# Mutating an antibody Fv against a bacterial VOC family protein

The target, a bacterial VOC family protein: MILGIEHTAIASPDPAALAQWYVDTLGFVINYRGSTAFFVKAPNGTMIEIIPAEGDRGGNTLKTPGLRHLALTVGDFEAALAELRAKNVHFLSEPSESKGNKVVFFTDPEGNILHLLYRATPLA

The starting Fv, numbered sequentially along each chain: VH: EVQLQQSGPELVKPGASVKISCKASGYNFTRYEIHWVKQSHGKSLEWVGYTILLLDYAGYNQKFKSKATLTLDNSSRTAYMELRSLTSEDSAVYYCVRIPIGPNGGYFDYWGQGTTLTVSS VL: DIKMTQSPSSMYASLGERVTITCKASQGIINKVSWFQQKPGKSPKTLIYRASNLEDGVPSRFSGSGSGQDYSLTISSLEYEDMGIYYCLQYYTIRQTFGAGTKLELK

Computed backbone of the complex, before any changes:
């Protein structure tokens, strides 16, 4: 019986620096420190594993086949957006809104695609 | 070794279309955006829009939304700007410019050499 | 749109003189300002990003400062090759907007 997604993983050329960015910028906490790998935990308990990268970065566009982006849930979209702007986050798009759902795309320091997500009505 | 090589000058008649190319080399194309800037009369600068490979997306200044089409060909590392229904007001120098993606990016760090467009009857 | 008001529109200066050019944004832009130089018939060259950071290869006589809405570019000791037009721009939004430029001429 599958209970859920415990974590996703990002391969990074500098796992410690990337983990710290998720702490400092997104408010995650490092809840595991290995010799080469880290886990960072969001306030709602979901996690990202950050492991050492090998080889060259392949395609990482939004539509490249494979795992693509992370959607980050927020309670107050405008406050989160303002906070990220103050922290020099690189935005890829202007904020958009459709039917009470708000989205804005940005990257972490390594170019991994993220977006904020506010849903006025959660998906059932 | 970073280069943004734009196509050569264009002399065209009103009503025609033109496609200006911007070939990128010497850097990781996925780490940058390509933006386009119009310079009128050697002075006035206007942001036209951008292409971003990460989102497979083009965004536009509303003023240019019906005038310009911006595309990107990753395999040739080339950005394109097509300008249509040309008038004398479209006569300008057009630059492609790259923007680094990341926390220390967002600004124009390298400018192409420019493409002069002259629309003359 | 965030308006960038650049002053002066032109100026004359002597070799060795300290030169300051200013830009005022119509709102706070959290140091998301860049300065670039354009010499006659040439493409622009970026000098400064994030208000005060010098782009690689730019001489140390160039500096940037400011915060909030008020920013400036300073040339500590003017050299002959510094003649041209200087622009500020804001990149707080993806749609970037530009100052009108400052033409710097030898006195």
């Amino acid at each position: 019986m599958i209970l859920g997604i415990e974590h996703t993983a990002i391969a990074s050329p500098d796992p410690a620096a990337l983990a710290q960015w998720y702490v400092d910028t997104l408010g995650f906490v490092i809840n595991y420190r290995g010799s080469t790998a880290f886990f960072v935990k969001a306030p709602n308990g979901t996690m990202i594993e950050i492991i050492p990268a090998e080889g060259d970065r392949g395609g990482n566009t939004l539509k490249t086949p494979g795992l693509r982006h992370l959607a980050l849930t927020v309670g107050d979209f405008e406050a989160a957006l303002a906070e990220l702007r103050a922290k020099n986050v690189h935005f890829l798009s202007e904020p958009s809104e459709s039917k009470g759902n708000k989205v804005v795309f940005f990257t972490d320091p390594e170019g991994n695609i993220l977006h904020l997500l506010y849903r006025a009505t959660p998906l059932a | 070794e970073v280069q943004l090589q734009q196509s050569g000058p264009e002399l065209v008649k009103p009503g025609a279309s033109v496609k200006i190319s911007c070939k990128a080399s010497g850097y990781n194309f996925t780490r940058y955006e390509i933006h386009w800037v119009k310079q009128s009369h050697g002075k006035s600068l206007e942001w036209v829009g951008y292409t971003i490979l990460l989102l497979d997306y083009a965004g536009y200044n509303q003023k240019f939304k019906s005038k310009a089409t911006l595309t990107l060909d990753n395999s040739s590392r080339t950005a394109y700007m097509e300008l249509r229904s040309l008038t004398s007001e479209d006569s300008a120098v057009y630059y492609c410019v790259r923007i680094p993606i990341g926390p220390n990016g967002g600004y124009f760090d390298y400018w192409g050499q420019g493409t002069t467009l002259t629309v003359s009857s | 749109d965030i308006k960038m008001t650049q002053s002066p529109s032109s100026m004359y200066a002597s070799l060795g003189e300290r030169v300051t050019i200013t830009c005022k944004a119509s709102q706070g832009i959290i140091n998301k300002v860049s300065w670039f130089q354009q010499k006659p018939g040439k493409s622009p060259k970026t000098l400064i990003y994030r208000a005060s950071n010098l782009e690689d290869g730019v001489p140390s006589r160039f500096s940037g400062s400011g915060s909030g809405q008020d920013y400036s570019l300073t040339i500590s000791s003017l050299e002959y090759e510094d003649m041209g037009i200087y622009y500020c721009l804001q990149y707080y939004t993806i749609r970037q907007t530009f100052g009108a430029g400052t033409k710097l001429e030898l006195k």

All structures and effects described here were predicted by computer, and none was confirmed by experiment.

## Trial 1: heavy-chain Tyr50→Leu, Ile101→Tyr, Gly102→Asp and Gly106→Pro

Tyr50 hydrogen-bonded to the backbone of target Leu92, and Ile101 lay against target His90, Leu92 and Thr107. Gly102's backbone hydrogen-bonded to His90, which Gly106 only grazed.

Together, the mutations greatly weakened predicted binding, and the starting design remained the current lead. The variant had no reliable pose, and the four changes could not be judged separately.

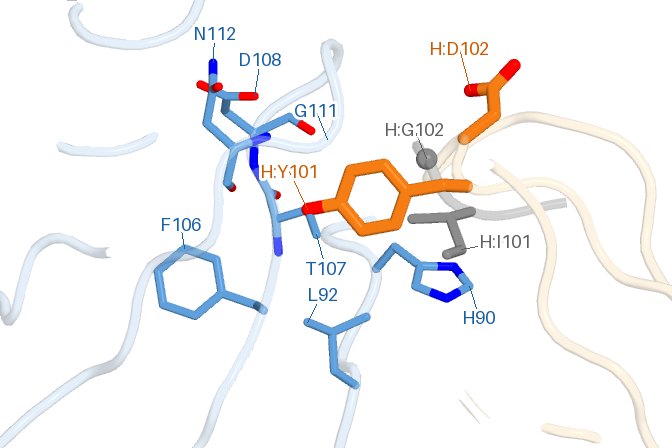
Heavy-chain Ile101→Tyr and Gly102→Asp, overlaid on the earlier pose near target His90, Leu92 and Thr107, with old side chains gray, new ones orange and the target blue. Each close-up shows one of several predicted models, with close polar atoms joined by dashes; the text goes by what most predictions agree on, which may be fewer bonds.

## Trial 2: heavy-chain Tyr50→Arg

This time only Tyr50, the hydrogen-bond partner of target Leu92's backbone, changed.

Built from the current lead, the variant was predicted to be a far weaker binder. It found no convincing position on the target. Arginine can donate hydrogen bonds, but a flexible, charged side chain was probably a poor substitute for a hydroxyl held on a rigid ring.

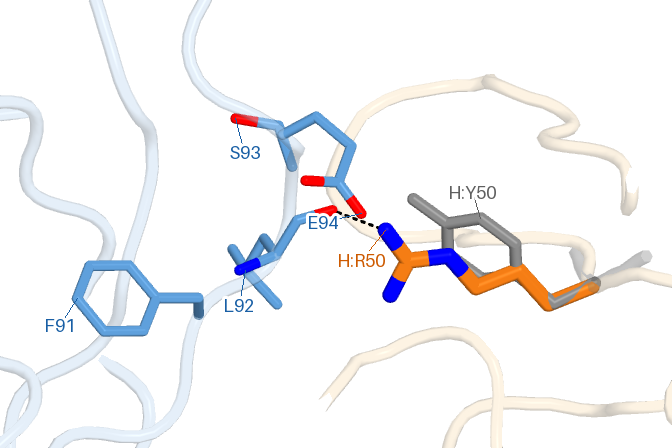
Heavy-chain Tyr50→Arg beside target Phe91, Leu92, Ser93 and Glu94.

## Trial 3: light-chain Glu55→Asn

Glu55, in CDR-L2, had no consistent contact with the target.

The mutation tightened the Fv's predicted hold, and this variant became the current lead. Asn55 made no steady contact either, but the heavy chain shifted. Its Arg31 gained a hydrogen bond to target Pro109's backbone and touched Glu110, while its Pro103 reached target Trp21. Some heavy-chain contacts with target His90 and Leu92 disappeared. The contacts did not explain how this distant change helped.

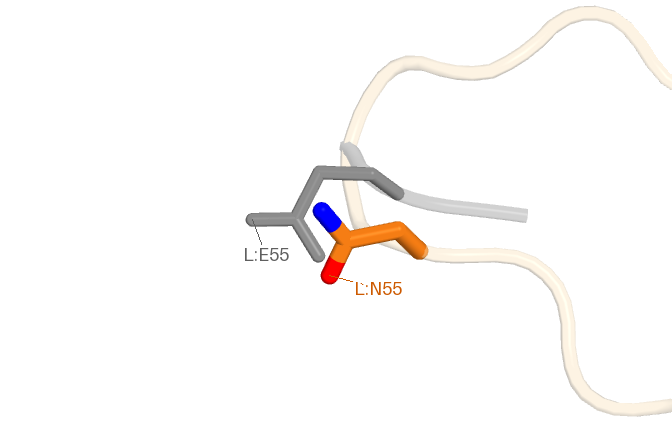
Light-chain Glu55→Asn, with no target residue near enough to draw.

## Trial 4: heavy-chain Thr30→Val and Ala58→Lys, light-chain Lys32→Gln and Tyr92→Phe

Neither Thr30 nor Ala58 touched the target consistently. Lys32 by now only brushed target Arg85, Asn88 and Val89, and Tyr92 rested on Arg85.

With these mutations, the modelled complex was more stable, and all four were carried forward. Val30 settled against target Gly59, Phe92 kept the Arg85 contact, Gln32 grazed Asn88, and Lys58 stayed clear. Heavy-chain Tyr57 also met target Ser93. Valine's extra methyl group may have suited the target loop better than threonine's hydroxyl, though no single mutation could be credited.

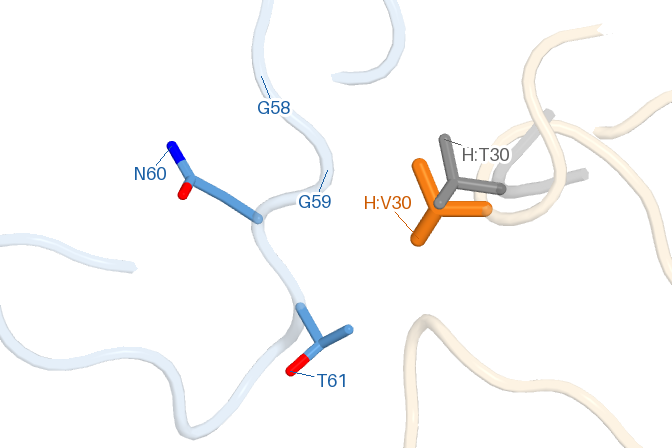
Heavy-chain Thr30→Val beside the target loop from Gly58 to Thr61.

## Trial 5: heavy-chain Leu54→Thr, Pro103→Glu and Gly105→Asp

Leu54 shared a backbone hydrogen bond with target Leu62 and leaned on Ile113. Pro103 touched target Trp21, Asp108 and Pro109, while Gly105 skimmed His90.

The computed result was much weaker binding, with no dependable pose. New negative charges near target Asp108 may have been repelled, or the smaller, polar threonine may have covered Ile113 poorly.

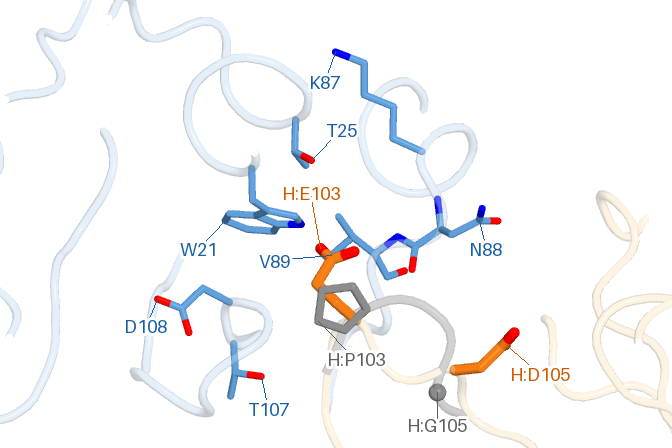
Heavy-chain Pro103→Glu and Gly105→Asp, overlaid on the earlier pose near target Trp21, Asn88 and Asp108.

## Trial 6: heavy-chain Ile52→Val, Tyr57→His and Gly105→His

Ile52 sat against target Leu92 and Tyr57 against Ser93, while Gly105 lay at the edge of His90.

This combination weakened predicted binding and was dropped. Val52 only just reached Leu92, His57 kept the Ser93 contact, and His105 added little. Heavy-chain Asp56 gained a salt bridge to target Lys63, but heavy-chain Arg31 lost its bond to target Pro109. With gains and losses mixed, the cause was unclear.

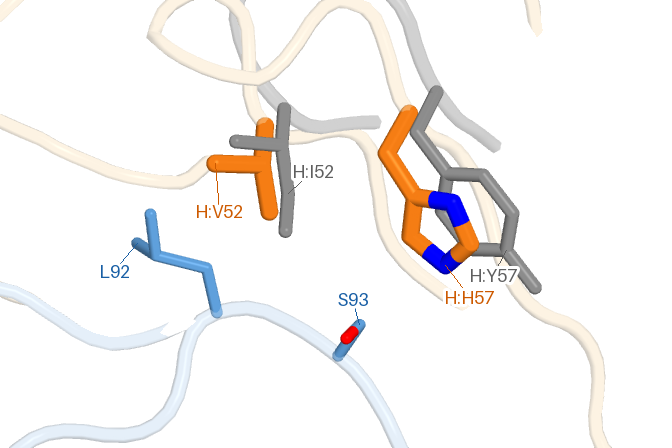
Heavy-chain Tyr57→His and Ile52→Val near target Leu92 and Ser93.

## Trial 7: heavy-chain Tyr57→Leu

Tyr57, in CDR-H2, lay against target Ser93.

Compared with the current lead, the leucine variant was expected to bind far more weakly. It could not be placed reliably on the target. Histidine had at least preserved the contact, so a flat ring with a polar group may suit this spot better than a branched hydrocarbon.

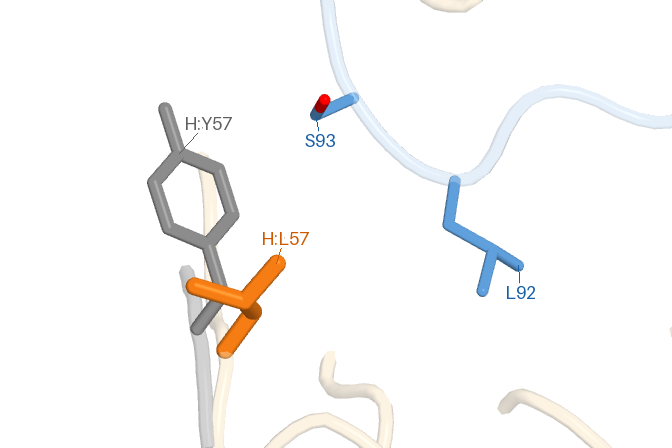
Heavy-chain Tyr57→Leu beside target Leu92 and Ser93.

## Trial 8: heavy-chain Leu55→Ile and Pro103→Arg, light-chain Ile30→Ser

Leu55 occupied a hydrophobic patch formed by target Leu62, Leu92 and Phe105. Pro103 touched target Trp21, Asp108 and Pro109, and Ile30 brushed Ala86.

The three mutations left the predicted grip tighter, making this the current lead. Ile55 kept leucine's partners and added target Ile113. Arg103 formed a backbone-to-backbone hydrogen bond with Pro109, plausibly using the amide hydrogen that proline lacks. Ser30 made a backbone hydrogen bond to target Asn88, although heavy-chain Asn104 lost its bonds to that residue. Any of the three could have contributed.

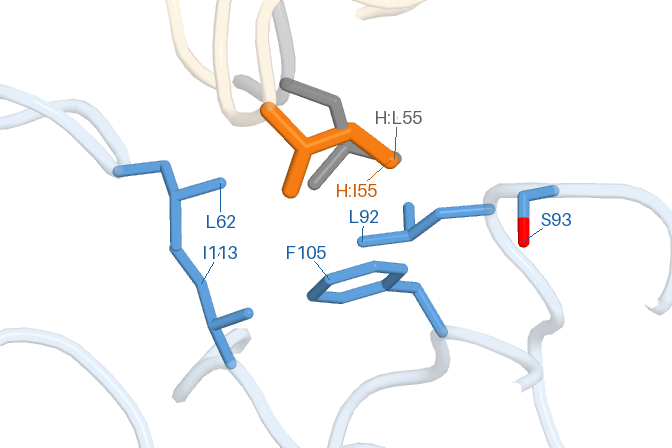
Heavy-chain Leu55→Ile among target Leu62, Leu92, Phe105 and Ile113.

## Trial 9: heavy-chain Ile101→Arg

Ile101, in CDR-H3, nestled among target His90, Leu92 and Thr107.

With arginine there, the complex was predicted to be far less stable, and its pose became uncertain. A long, charged side chain probably could not fit where compact isoleucine had. The earlier tyrosine was also bulkier, though it came with other changes.

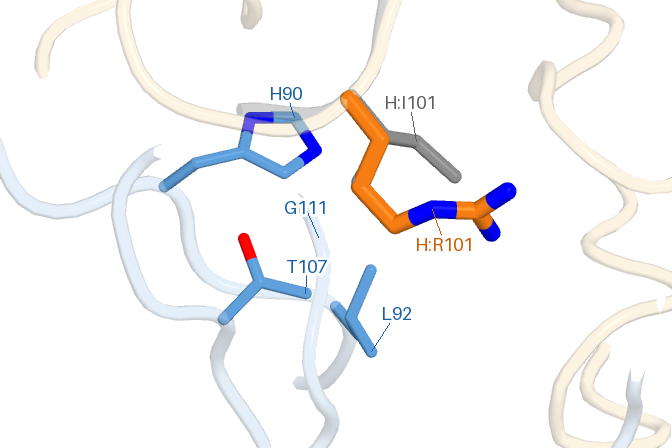
Heavy-chain Ile101→Arg near target His90, Leu92 and Thr107.

## Trial 10: heavy-chain Val30→Thr and Ile55→Leu, light-chain Gln32→Lys and Gln96→Asn

Val30 touched target Gly59 and Thr61, Ile55 filled the hydrophobic patch, and Gln32 rested against target Asn88. Gln96 had no lasting contact.

Computed binding was much weaker, and no trustworthy pose emerged. Three of the mutations restored starting residues, which may no longer have suited the altered interface, but an indirect effect of Asn96 was also possible.

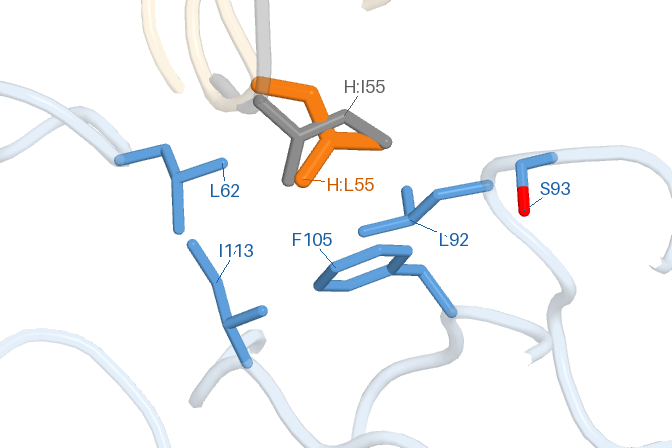
Heavy-chain Ile55→Leu among target Leu62, Leu92, Phe105 and Ile113.

## Trial 11: heavy-chain Leu54→Tyr

Leu54 paired its backbone with target Leu62 and laid its side chain on Ile113.

Tyrosine sharply weakened predicted binding. Yet it kept both interactions, touched target Asn60 and hydrogen-bonded to the backbone of Gly111. Meanwhile, the backbone bond to target His90 moved from heavy-chain Gly102 to Gly106. The contacts alone did not explain the drop, though the larger ring may have nudged the neighboring loop out of place.

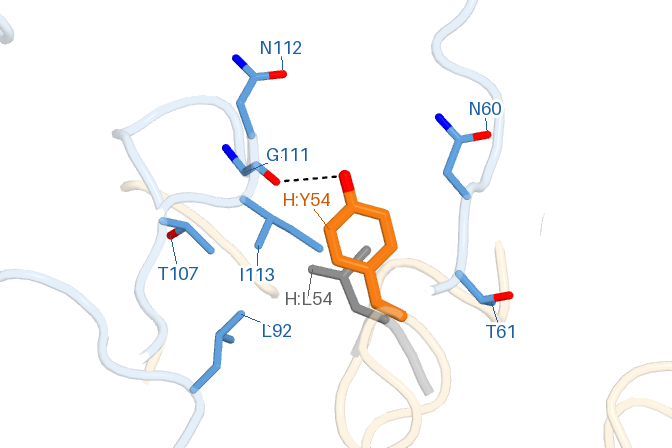
Heavy-chain Leu54→Tyr near target Asn60, Gly111 and Ile113.

## Trial 12: light-chain Phe92→Met

Phe92, in CDR-L3, rested against target Arg85.

The methionine variant was modelled as a weaker binder than the current lead. Met92 made no steady contact, and light-chain Ser30 lost its bond to target Asn88. Both tyrosine and phenylalanine had held this contact, suggesting that arginine prefers the face of an aromatic ring.

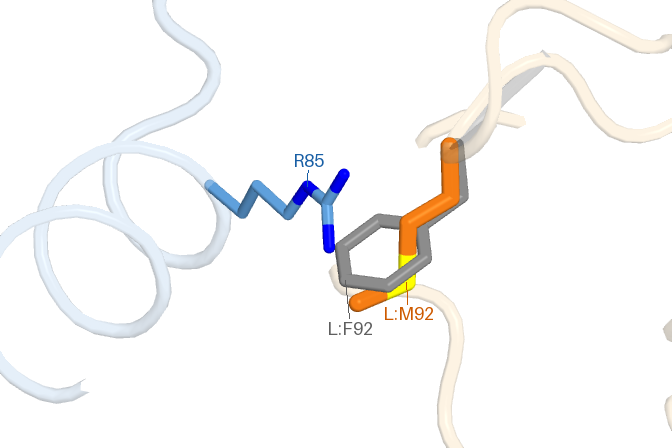
Light-chain Phe92→Met beside target Arg85.

## Trial 13: heavy-chain Glu33→Asp

Glu33, in CDR-H1, hydrogen-bonded to target His90.

The mutation left the predicted hold much looser. Asp33 hardly reached His90, and the hydrogen bond was gone. Aspartate has the same charge but is one carbon shorter, so reach was probably what mattered.

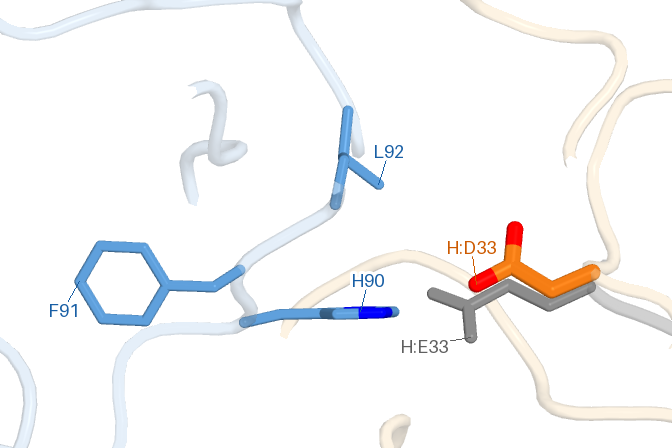
Heavy-chain Glu33→Asp near target His90, Phe91 and Leu92.

## Trial 14: heavy-chain Ile52→Val

Ile52 pressed against target Leu92, and this time it changed alone.

With valine, the computed complex was more stable, and the variant became the current lead. Val52 still contacted Leu92, and nothing new appeared to explain the gain, though the smaller side chain may have fitted more easily. The loss in trial 6 therefore likely came from the accompanying histidines or the different background.

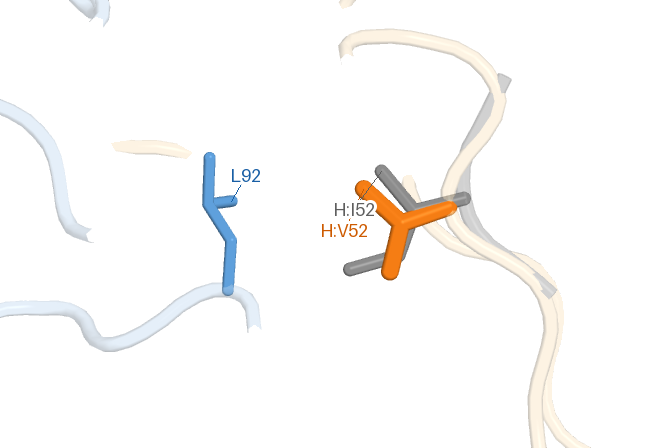
Heavy-chain Ile52→Val beside target Leu92.

## Trial 15: heavy-chain Arg31→Gln, Tyr50→Asn and Gly102→Asp, light-chain Ser30→His

Arg31 touched target Arg57, despite their like charges, and hydrogen-bonded to target Gly111's backbone. Tyr50, Gly102 and Ser30 hydrogen-bonded to target Leu92, His90 and Asn88, respectively.

The prediction was much weaker binding. Gln31 still touched Arg57, Asp102 met target Pro109, His30 met target Ala86, and Asn50 lost steady contact. All those hydrogen bonds vanished, along with heavy-chain Arg103's bond to Pro109. Their combined loss probably outweighed any relief of charge repulsion.

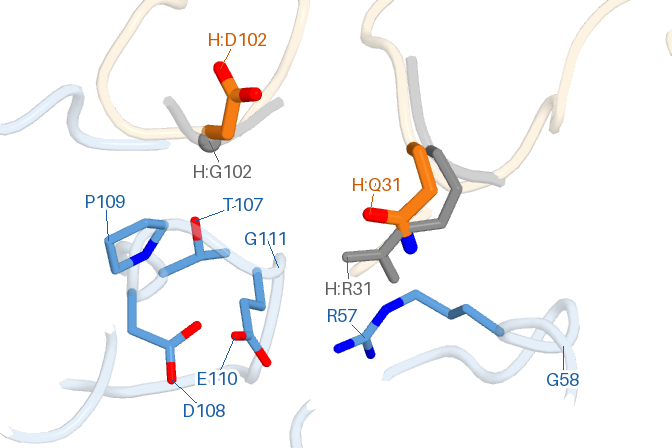
Heavy-chain Arg31→Gln and Gly102→Asp near target Arg57, Pro109 and Gly111.

## Trial 16: heavy-chain Pro100→Met

Pro100, in CDR-H3, only grazed target His90.

Methionine left predicted binding about as it was, and the current lead stayed. Met100 made the same glancing contact, so this side chain probably contributed little to the interface.

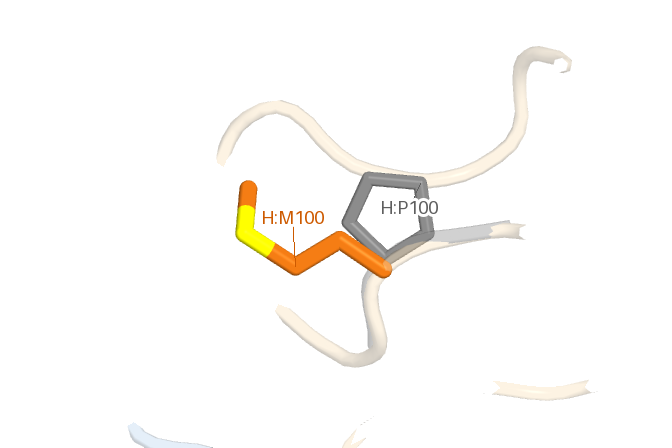
Heavy-chain Pro100→Met, with no target residue within drawing range.

## Trial 17: light-chain Ser30→Thr

Ser30, in CDR-L1, made a backbone hydrogen bond to target Asn88.

The threonine variant was predicted to bind about as well as the current lead and was not adopted. Thr30 kept that bond and added a side-chain one to Asn88. The addition may have been worth little because water competes for such bonds.

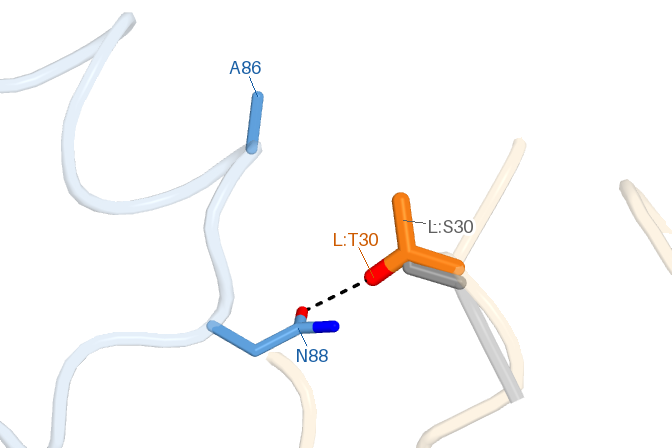
Light-chain Ser30→Thr near target Ala86 and Asn88.

## The resulting design

The best design came from trial 14: VH: EVQLQQSGPELVKPGASVKISCKASGYNFVRYEIHWVKQSHGKSLEWVGYTVLLIDYKGYNQKFKSKATLTLDNSSRTAYMELRSLTSEDSAVYYCVRIPIGRNGGYFDYWGQGTTLTVSS VL: DIKMTQSPSSMYASLGERVTITCKASQGISNQVSWFQQKPGKSPKTLIYRASNLNDGVPSRFSGSGSGQDYSLTISSLEYEDMGIYYCLQYFTIRQTFGAGTKLELK

It carried heavy-chain Thr30→Val, Ile52→Val, Leu55→Ile, Ala58→Lys and Pro103→Arg, with light-chain Ile30→Ser, Lys32→Gln, Glu55→Asn and Tyr92→Phe. Its interface was modelled with confidence, and its predicted binding was far stronger than the starting design's.

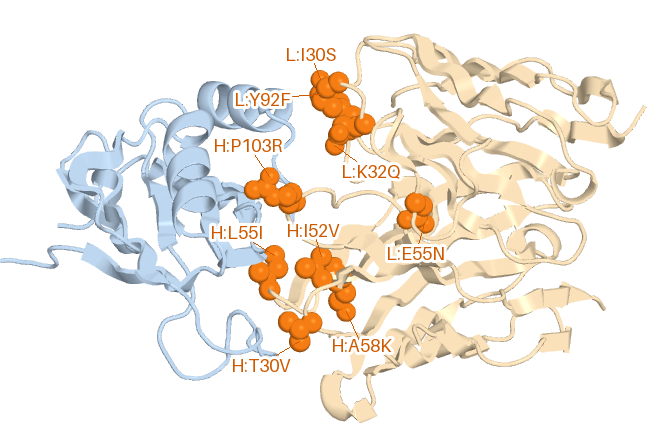
The whole final complex, with the target pale blue, the Fv pale orange and side chains that differ from the start as orange spheres.

## What this target wants from a binder

The predictions favored compact hydrophobic side chains over the target surface around Leu62, Leu92, Phe105, Thr107 and Ile113. Heavy-chain Val52, Leu54, Ile55 and Ile101 supplied them. Tyrosine at 54 and arginine at 101 were each costly alone, which argues against adding bulk or charge there.

Around that core, they favored polar groups with the right reach: heavy-chain Glu33 for target His90, and heavy-chain Tyr50 for the backbone of target Leu92. Aromatic rings were preferred at heavy-chain 57, against target Ser93, and at light-chain 92, against target Arg85. Shortening Glu33 or removing any of these rings weakened predicted binding.

The best design also made backbone hydrogen bonds from heavy-chain Gly102 and Arg103 to target His90 and Pro109, and from light-chain position 30, where serine and threonine served alike, to target Asn88. Every variant that added an acidic residue to CDR-H3 fared badly, although always alongside other mutations. Overall, the predictions favored small adjustments in shape that preserved these anchors, and extra contacts did not guarantee a gain.